Biochemist: The target is the ATP synthase epsilon chain from Gammaproteobacteria: MANTISVEIVDADSSVYSGNGVLVSATASMGEIGIMHGHTPLLSSLKPGHVTVKHEDGSEDTMFITGGFIEVQPTHVSILADTAERAEELDEKMAQEAMKEAQEALRSATGPDFQKAQNALAEASARLEFIKRIHH

The starting design is an 85-residue minibinder: SEEIKELPPLFRNPEVRRLFRELKEYAPDLHAEAVREIEEENRKMPPPGKPEDGQKYLAEYNRKMYKLVKKYRKLLEERLERAKQ

Predicted starting complex, target first:
């Protein structure tokens, strides 16, 4: 029980999640990372993806994060989320529509609009992947 | 003995959280620049190989990160002041 790491997920206004885990997983800019108690300090940006907190009993809490930062300390992890969504808040039909809209925008987009459409596609794609992962 | 004052981890500080939200909303170019600079500083500061150096590393890490926060708060305020004109 002494080898857990505390986790807090916040947005600019509030704490969205607090918990303790034996493993915290996140999609960092350089790839998927896993954090356990005693991890050296780290600050990284986050890509659209999920954050998973695995508990000692094997249960997991998961949230979808659209972007933000992860700050790691030896006994504590802080995640600043641009937005954070729980599994029950995700809607597969809406995510599919967002993906379709992003794909259509890419066909006609130039300059900054192209980058915006690519970001929207990455976000929608990551949401759909997460929804598929949490379905049994 | 004297009260010891420490800088909190970045994202436990509400002022830091508000800065990054405002950067993303009002100055997305500055937000992107801040992200890039943070990642560059992380590459320059590999964690220590010795446990006894961990406390010094954390202090230096926090100092550098809060220096970046102060820089981007100032840049954002200058951007917003200019926009009022």
């Amino acid at each position: 029980m002494a080898n857990t790491i505390s986790v807090e997920i916040v947005d600019a206004d509030s704490s969205v999640y607090s918990g303790n885990g034996v493993l915290v997983s996140a999609t960092a800019s350089m790839g998927e990372i896993g954090i356990m108690h005693g991890h050296t300090p780290l600050l990284s940006s986050l890509k659209p993806g999920h954050v998973t907190v695995k508990h000692e009993d094997g249960s997991e809490d998961t949230m979808f994060i659209t972007g933000g930062f992860i700050e790691v300390q030896p006994t504590h992890v802080s995640i600043l989320a641009d937005t954070a969504e729980r599994a029950e808040e995700l809607d597969e039909k809406m995510a599919q529509e967002a993906m379709k809209e992003a794909q259509e925008a890419l066909r006609s987009a130039t300059g900054p609009d192209f980058q915006k459409a690519q970001n929207a596609l990455a976000e929608a794609s990551a949401r759909l992947e997460f929804i598929k992962r949490i379905h049994h | 003995s004297e009260e010891i004052k420490e800088l909190p981890p970045l994202f436990r500080n509400p002022e830091v959280r508000r800065l990054f939200r405002e950067l993303k909303e009002y100055a997305p170019d500055l937000h992107a620049e801040a992200v890039r600079e943070i990642e560059e500083e992380n590459r320059k500061m590999p964690p220590p190989g010795k446990p006894e150096d961990g406390q010094k590393y954390l202090a230096e890490y926090n100092r550098k990160m809060y220096k970046l926060v102060k820089k981007y708060r100032k840049l954002l305020e200058e951007r917003l002041e200019r926009a009022k004109q």

Where do they meet?

Structural biologist: Mostly on the target's strands, where Leu43, Phe69 and Leu80 offer a hydrophobic surface, with its acidic Glu8, Asp13, Glu71 and Asp82 nearby. The binder covers this site with its loops and three helices. All structures and binding outcomes here are computed, not measured.

Biochemist: Each trial mutates the incumbent, the best binder so far. What do Pro9→Asn, Arg17→Val and Met65→Ile do?

Structural biologist: They are predicted to be deleterious. Originally, binder Arg17 lies against target Val10 and Leu80 and hydrogen-bonds to the target's Asp11 backbone, while binder Met65 meets target Leu43. The variant cannot be placed reliably, so the cause stays unclear.

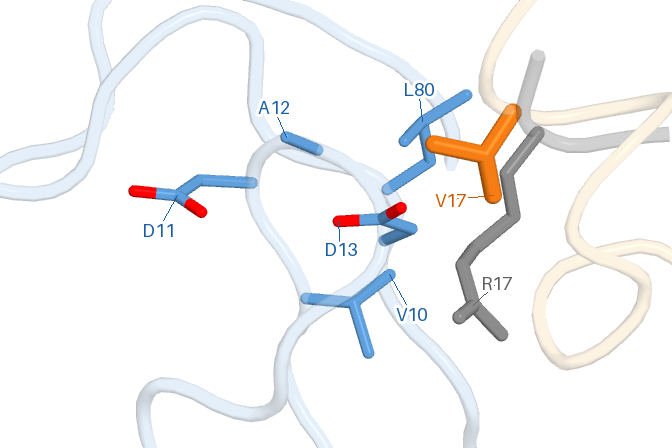
Arg17→Val near target Val10, Asp11 and Leu80, with the old side chain gray, the new one orange and target residues blue. These views use one predicted model apiece and draw its polar contacts as dashes; the discussion ignores those that don't recur across predictions.

Biochemist: What about Tyr57→Met and Asn62→Thr, in helix 3?

Structural biologist: The pair is predicted to be neutral, so the starting design stays. The methionine gives up tyrosine's packing on target Pro41 and only grazes target Thr40, while position 62 has little contact to lose.

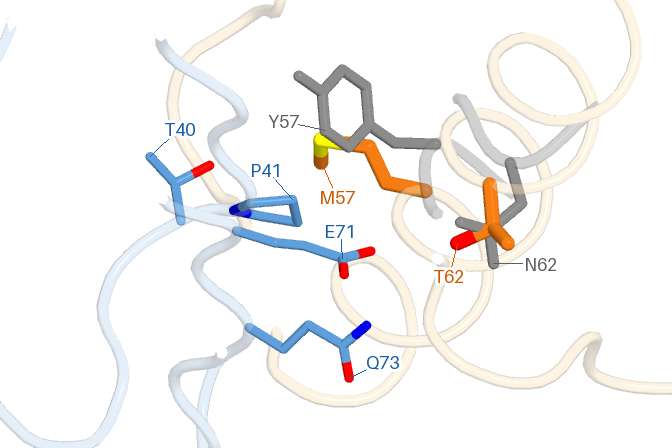
Tyr57→Met and Asn62→Thr beside target Thr40, Pro41, Glu71 and Gln73.

Biochemist: And Leu10→Ile with Asn42→Arg?

Structural biologist: These are expected to enhance affinity, and both are carried forward. In the N-terminal loop, isoleucine keeps leucine's contacts with target Glu71. In helix 2, arginine trades asparagine's hydrogen bond to the target's Leu43 backbone for packing against target Met30 and Ser44. Binder Glu6 also engages target Gln73, Pro74 and Thr75. Arginine's reach may help, but neither mutation is tested alone.

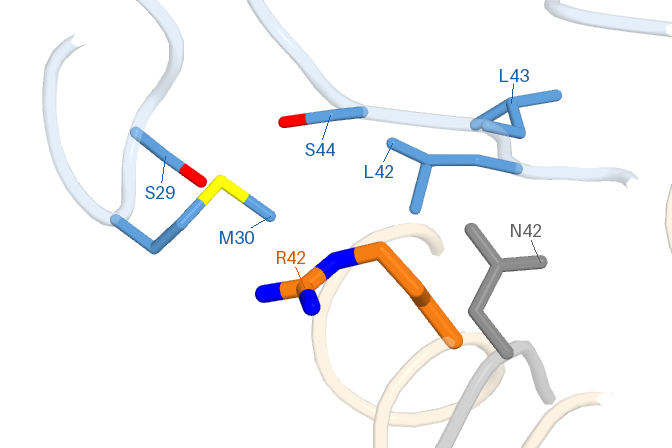
Asn42→Arg beside target Met30, Leu43 and Ser44.

Biochemist: How do Lys24→His, Ala32→Ser and Tyr61→Met fare?

Structural biologist: This variant is more likely to bind, by the model, and becomes the incumbent. Histidine still touches target Asp82 but loses lysine's salt bridges to it and target Glu123. Serine only brushes target Gln115 and Asn119, and methionine stays on target Leu43. Elsewhere, binder Phe20 gains target Leu80, and binder Tyr57 reaches the target's Leu42 and Leu43 backbone. Those gains may outweigh the lost charge pairs.

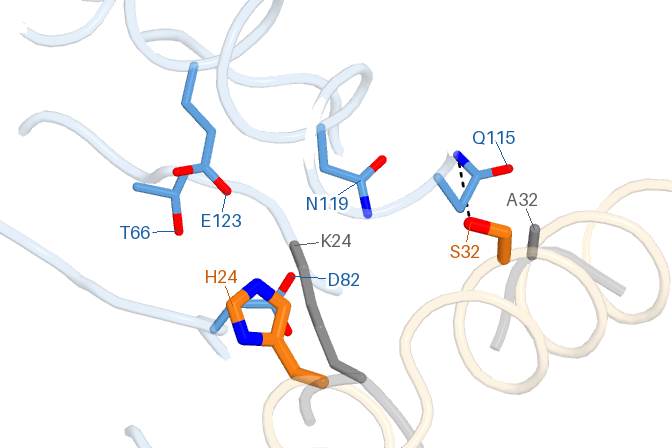
Lys24→His and Ala32→Ser with target Asp82, Gln115, Asn119 and Glu123.

Biochemist: What follows from Arg17→Pro and Leu58→Gly?

Structural biologist: They are predicted to diminish binding sharply, and no reliable complex emerges. They remove the arginine lying on target Val10, Ala12 and Leu80 and the leucine on target Pro41 and Gln73. Proline and glycine also tend to destabilize helices, which may contribute.

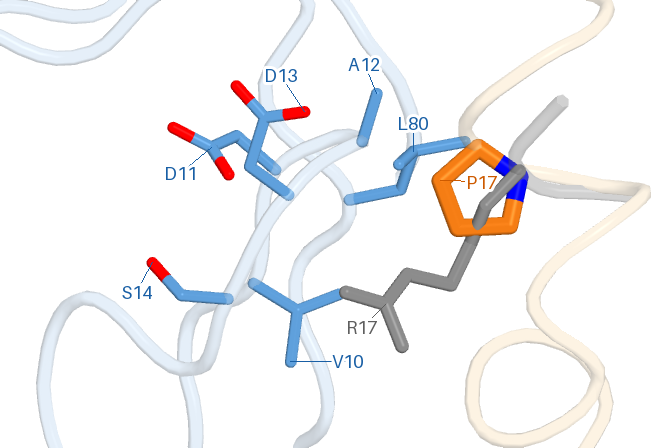
Arg17→Pro near target Val10, Ala12 and Leu80.

Biochemist: And Val35→Trp with Pro48→Val?

Structural biologist: That trial is predicted to be strongly deleterious. The tryptophan in helix 2 presses on target Ser45, Leu46 and Phe69, where valine makes only light contact, and position 48 stays marginal. Binder Phe11 gains packing but loses its backbone hydrogen bond to target Glu71. The added bulk may disturb the binder's seating.

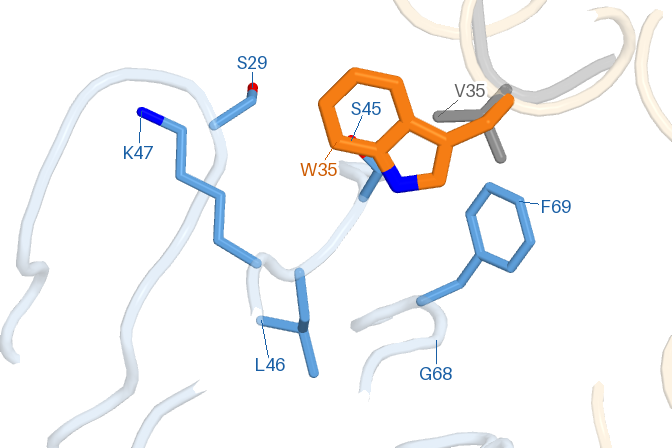
Val35→Trp beside target Ser45, Leu46 and Phe69.

Biochemist: What about Ile4→Val with the reversion Arg42→Asn?

Structural biologist: Predicted binding is essentially unchanged, and the incumbent stays. Valine covers target Pro41 and Pro74 as isoleucine does. Asparagine swaps arginine's packing for the earlier bond to the target's Leu43 backbone, and gains and losses elsewhere may cancel.

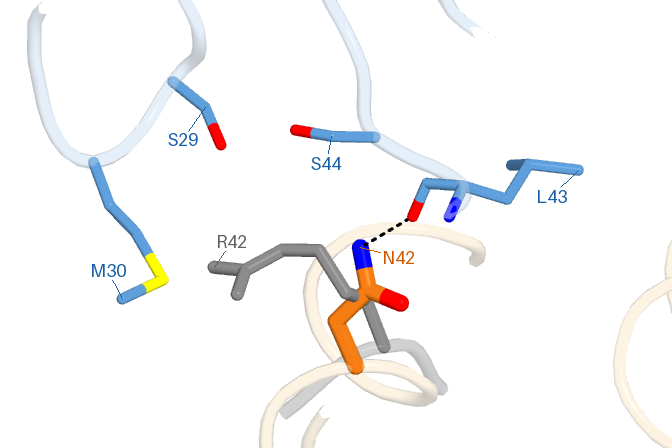
Arg42→Asn with target Met30, Leu43 and Ser44.

Biochemist: And Pro28→Arg with Arg42→Ala?

Structural biologist: Together they are expected to reduce affinity greatly. The variant has no dependable placement. Alanine is probably too short to replace arginine against target Met30, Leu43 and Ser44, but changing binder Pro28, which lacks stable target contact, could also affect helix 2.

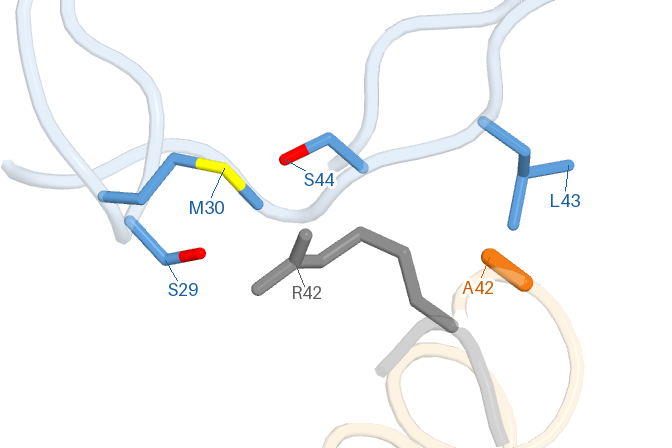
Arg42→Ala near target Met30, Leu43 and Ser44.

Biochemist: What do His24→Lys and Glu41→Leu do?

Structural biologist: They are predicted to boost binding, and both enter the incumbent. The restored lysine in helix 1 adds a salt bridge to histidine's simple contact with target Asp82, although the recent gains at binder Phe20 and Tyr57 disappear. Neither residue at position 41 steadily contacts the target. Charge pairing is a plausible explanation, but an indirect effect of leucine remains possible.

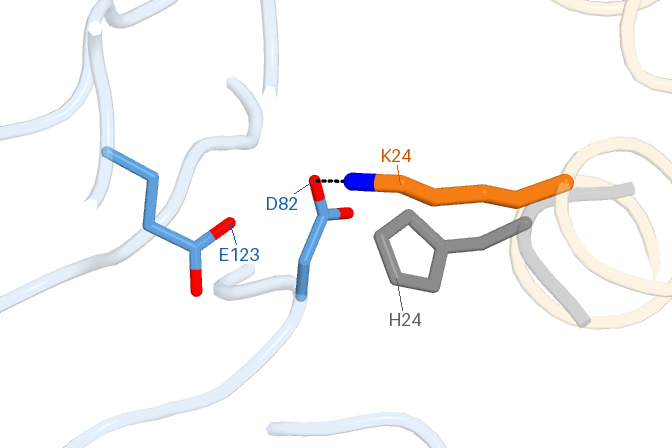
His24→Lys with target Asp82 and Glu123.

Biochemist: How about Arg42→Asn, now with Asn62→Thr and Arg73→Lys?

Structural biologist: By the model, this variant is less likely to bind. Position 42 again exchanges packing for a bond to the target's backbone, while positions 62 and 73 have no stable target partners. This time binder Arg12 loses its salt bridge to target Glu8, and binder Glu39 loses hydrogen bonds to target Ser29 and the Ser45 backbone, which may explain the decline.

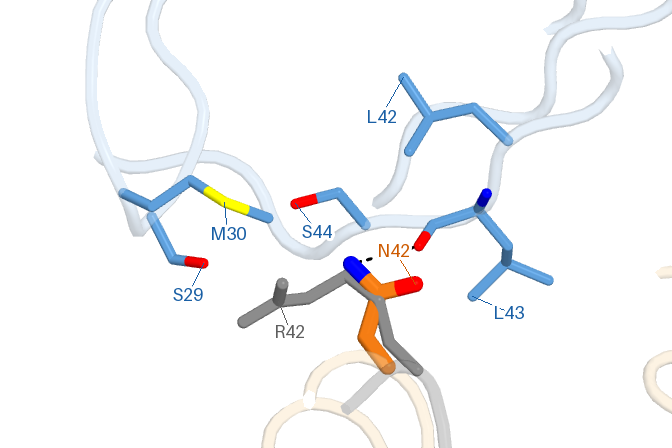
Arg42→Asn beside target Ser29, Met30, Leu43 and Ser44.

Biochemist: And Ile10→Phe, Arg17→Val and Pro48→Leu?

Structural biologist: These are predicted to diminish binding substantially. Phenylalanine keeps the contacts with target Glu71, and position 48 loses only a glancing touch. Valine retains target Leu80 but gives up arginine's packing on target Val10 and Ala12 and its bonds to the target's Asp11 and Ser14 backbone. That target loop probably favors a long hydrogen-bond donor.

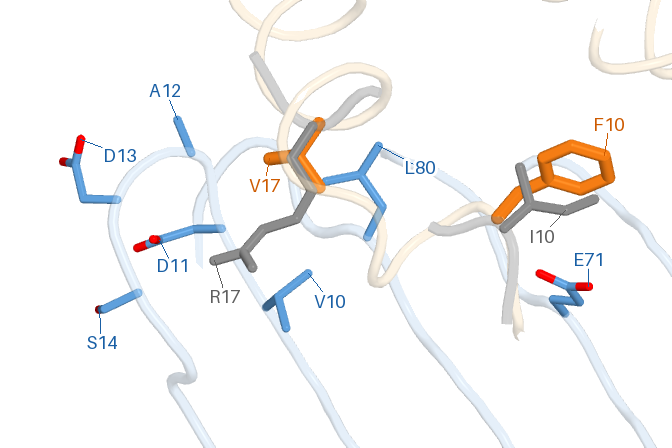
Arg17→Val and Ile10→Phe with target Val10, Asp11, Glu71 and Leu80.

Biochemist: What happens with Ile4→Trp, Glu39→Gln and Leu58→His?

Structural biologist: The model makes this variant far less likely to bind. In the incumbent, the isoleucine and leucine both rest on target Pro41, and the glutamate hydrogen-bonds to target Ser29 and Ser45. Without a trustworthy new complex, the effects of bulk and charge cannot be traced.

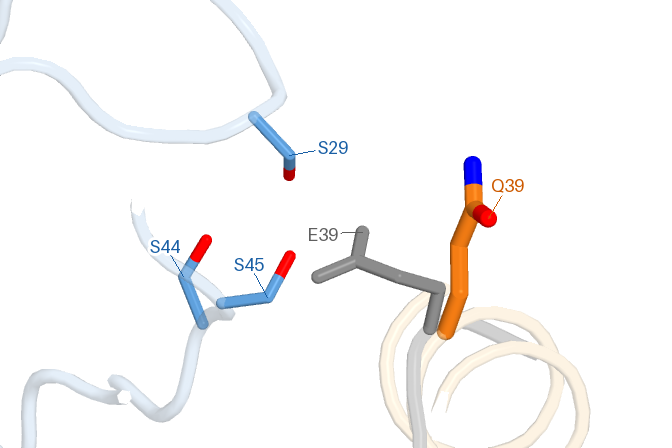
Glu39→Gln, overlaid on the earlier design's pose, near target Ser29, Ser44 and Ser45.

Biochemist: And Arg21→Met with Val35→Met?

Structural biologist: They are expected to reduce affinity markedly. Binder Met21 loses arginine's salt bridge to target Asp13 and packing on target Ala12. Binder Met35 reaches target Gly68 as well as Phe69. The binder shifts, and its Ile4 and Glu6 leave target Pro74. Lost charge, extra bulk or both could be responsible.

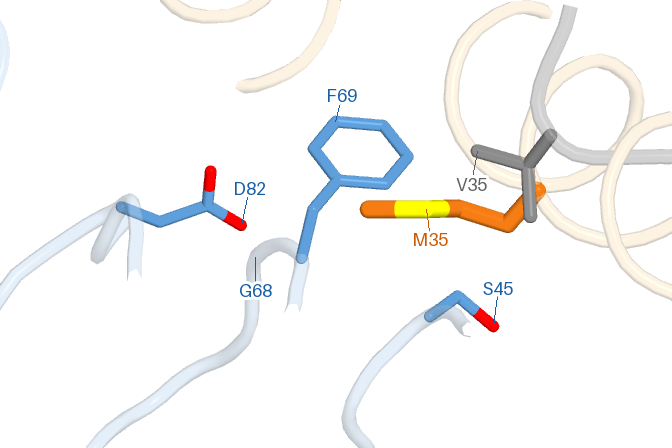
Val35→Met beside target Gly68 and Phe69.

Biochemist: What about Glu6→Asp and Leu58→Ala?

Structural biologist: The combination is predicted to be highly deleterious, and its placement is uncertain. Both side chains shorten, possibly weakening the glutamate's former hold on target Gln73, Pro74 and Thr75 and the leucine's on target Pro41 and Gln73.

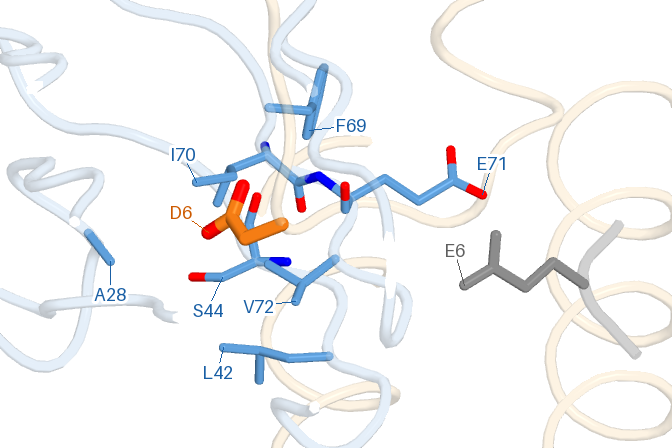
Glu6→Asp, overlaid on the earlier design's pose, with target Phe69, Ile70, Glu71 and Val72.

Biochemist: And Glu6→Ile, Leu7→Thr and Arg12→Ser?

Structural biologist: These are predicted to be neutral and are not kept. Isoleucine leaves glutamate's partners for target His76, and threonine preserves the backbone hydrogen bond to target Gln73. Serine replaces the salt bridge to target Glu8 with a hydrogen bond to target Ser78. The loop apparently finds compensating contacts.

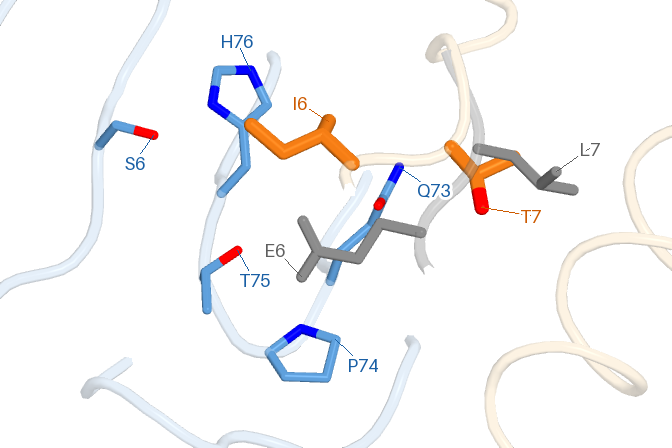
Glu6→Ile and Leu7→Thr near target Gln73, Pro74, Thr75 and His76.

Biochemist: How do Glu6→Ser and Arg42→Lys fare?

Structural biologist: They are predicted to diminish binding severely, leaving no credible arrangement to inspect. Serine may not reach glutamate's partners around target Thr75, and lysine, although still positive, may not reproduce arginine's packing on target Met30, Leu43 and Ser44.

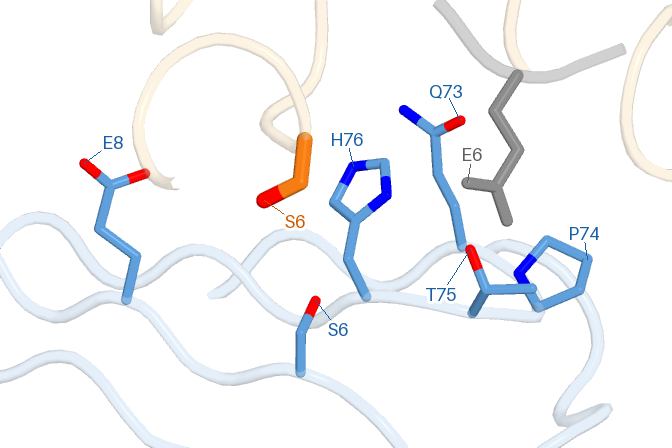
Glu6→Ser, overlaid on the earlier design's pose, near target Gln73, Pro74 and Thr75.

Biochemist: Which design comes out best overall?

Structural biologist: The incumbent from the His24→Lys and Glu41→Leu trial: SEEIKELPPIFRNPEVRRLFRELKEYAPDLHSEAVREIEELRRKMPPPGKPEDGQKYLAEMNRKMYKLVKKYRKLLEERLERAKQ

It carries Leu10→Ile, Ala32→Ser, Glu41→Leu, Asn42→Arg and Tyr61→Met, with its original Lys24 restored. By the model, it is far more likely to bind than the start, and its interface is predicted with confidence.

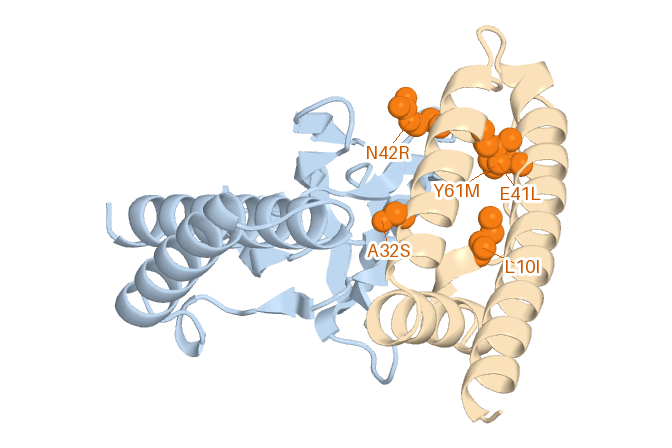
The final complex, with the target pale blue, the binder pale orange and side chains that differ from the start as orange spheres.

Biochemist: So what does this target want from a binder?

Structural biologist: Because the mutations come in groups, individual preferences are inferences. The predictions favor a hydrophobic center: binder Phe11, Phe20, Val35, Ile38, Met61 and Met65 over target Leu43, Phe69 and Leu80, with binder Leu58 on target Pro41. The binder's N-terminal loop adds backbone hydrogen bonds to target Glu71 and Gln73 and tolerates some side-chain changes.

Around that center, they favor long, charged binder side chains: Arg17 for the target's backbone near Asp11, Arg21 for target Asp13, Lys24 for target Asp82, Glu39 for target Ser29 and Ser45, and Arg42 for target Met30, Leu43 and Ser44. Histidine at 24 and asparagine at 42 are acceptable in some combinations.

They disfavor combinations that enlarge binder Val35, replace its Arg17, Arg21 or Leu58, put alanine or lysine at 42, or shorten its Glu6 to aspartate or serine.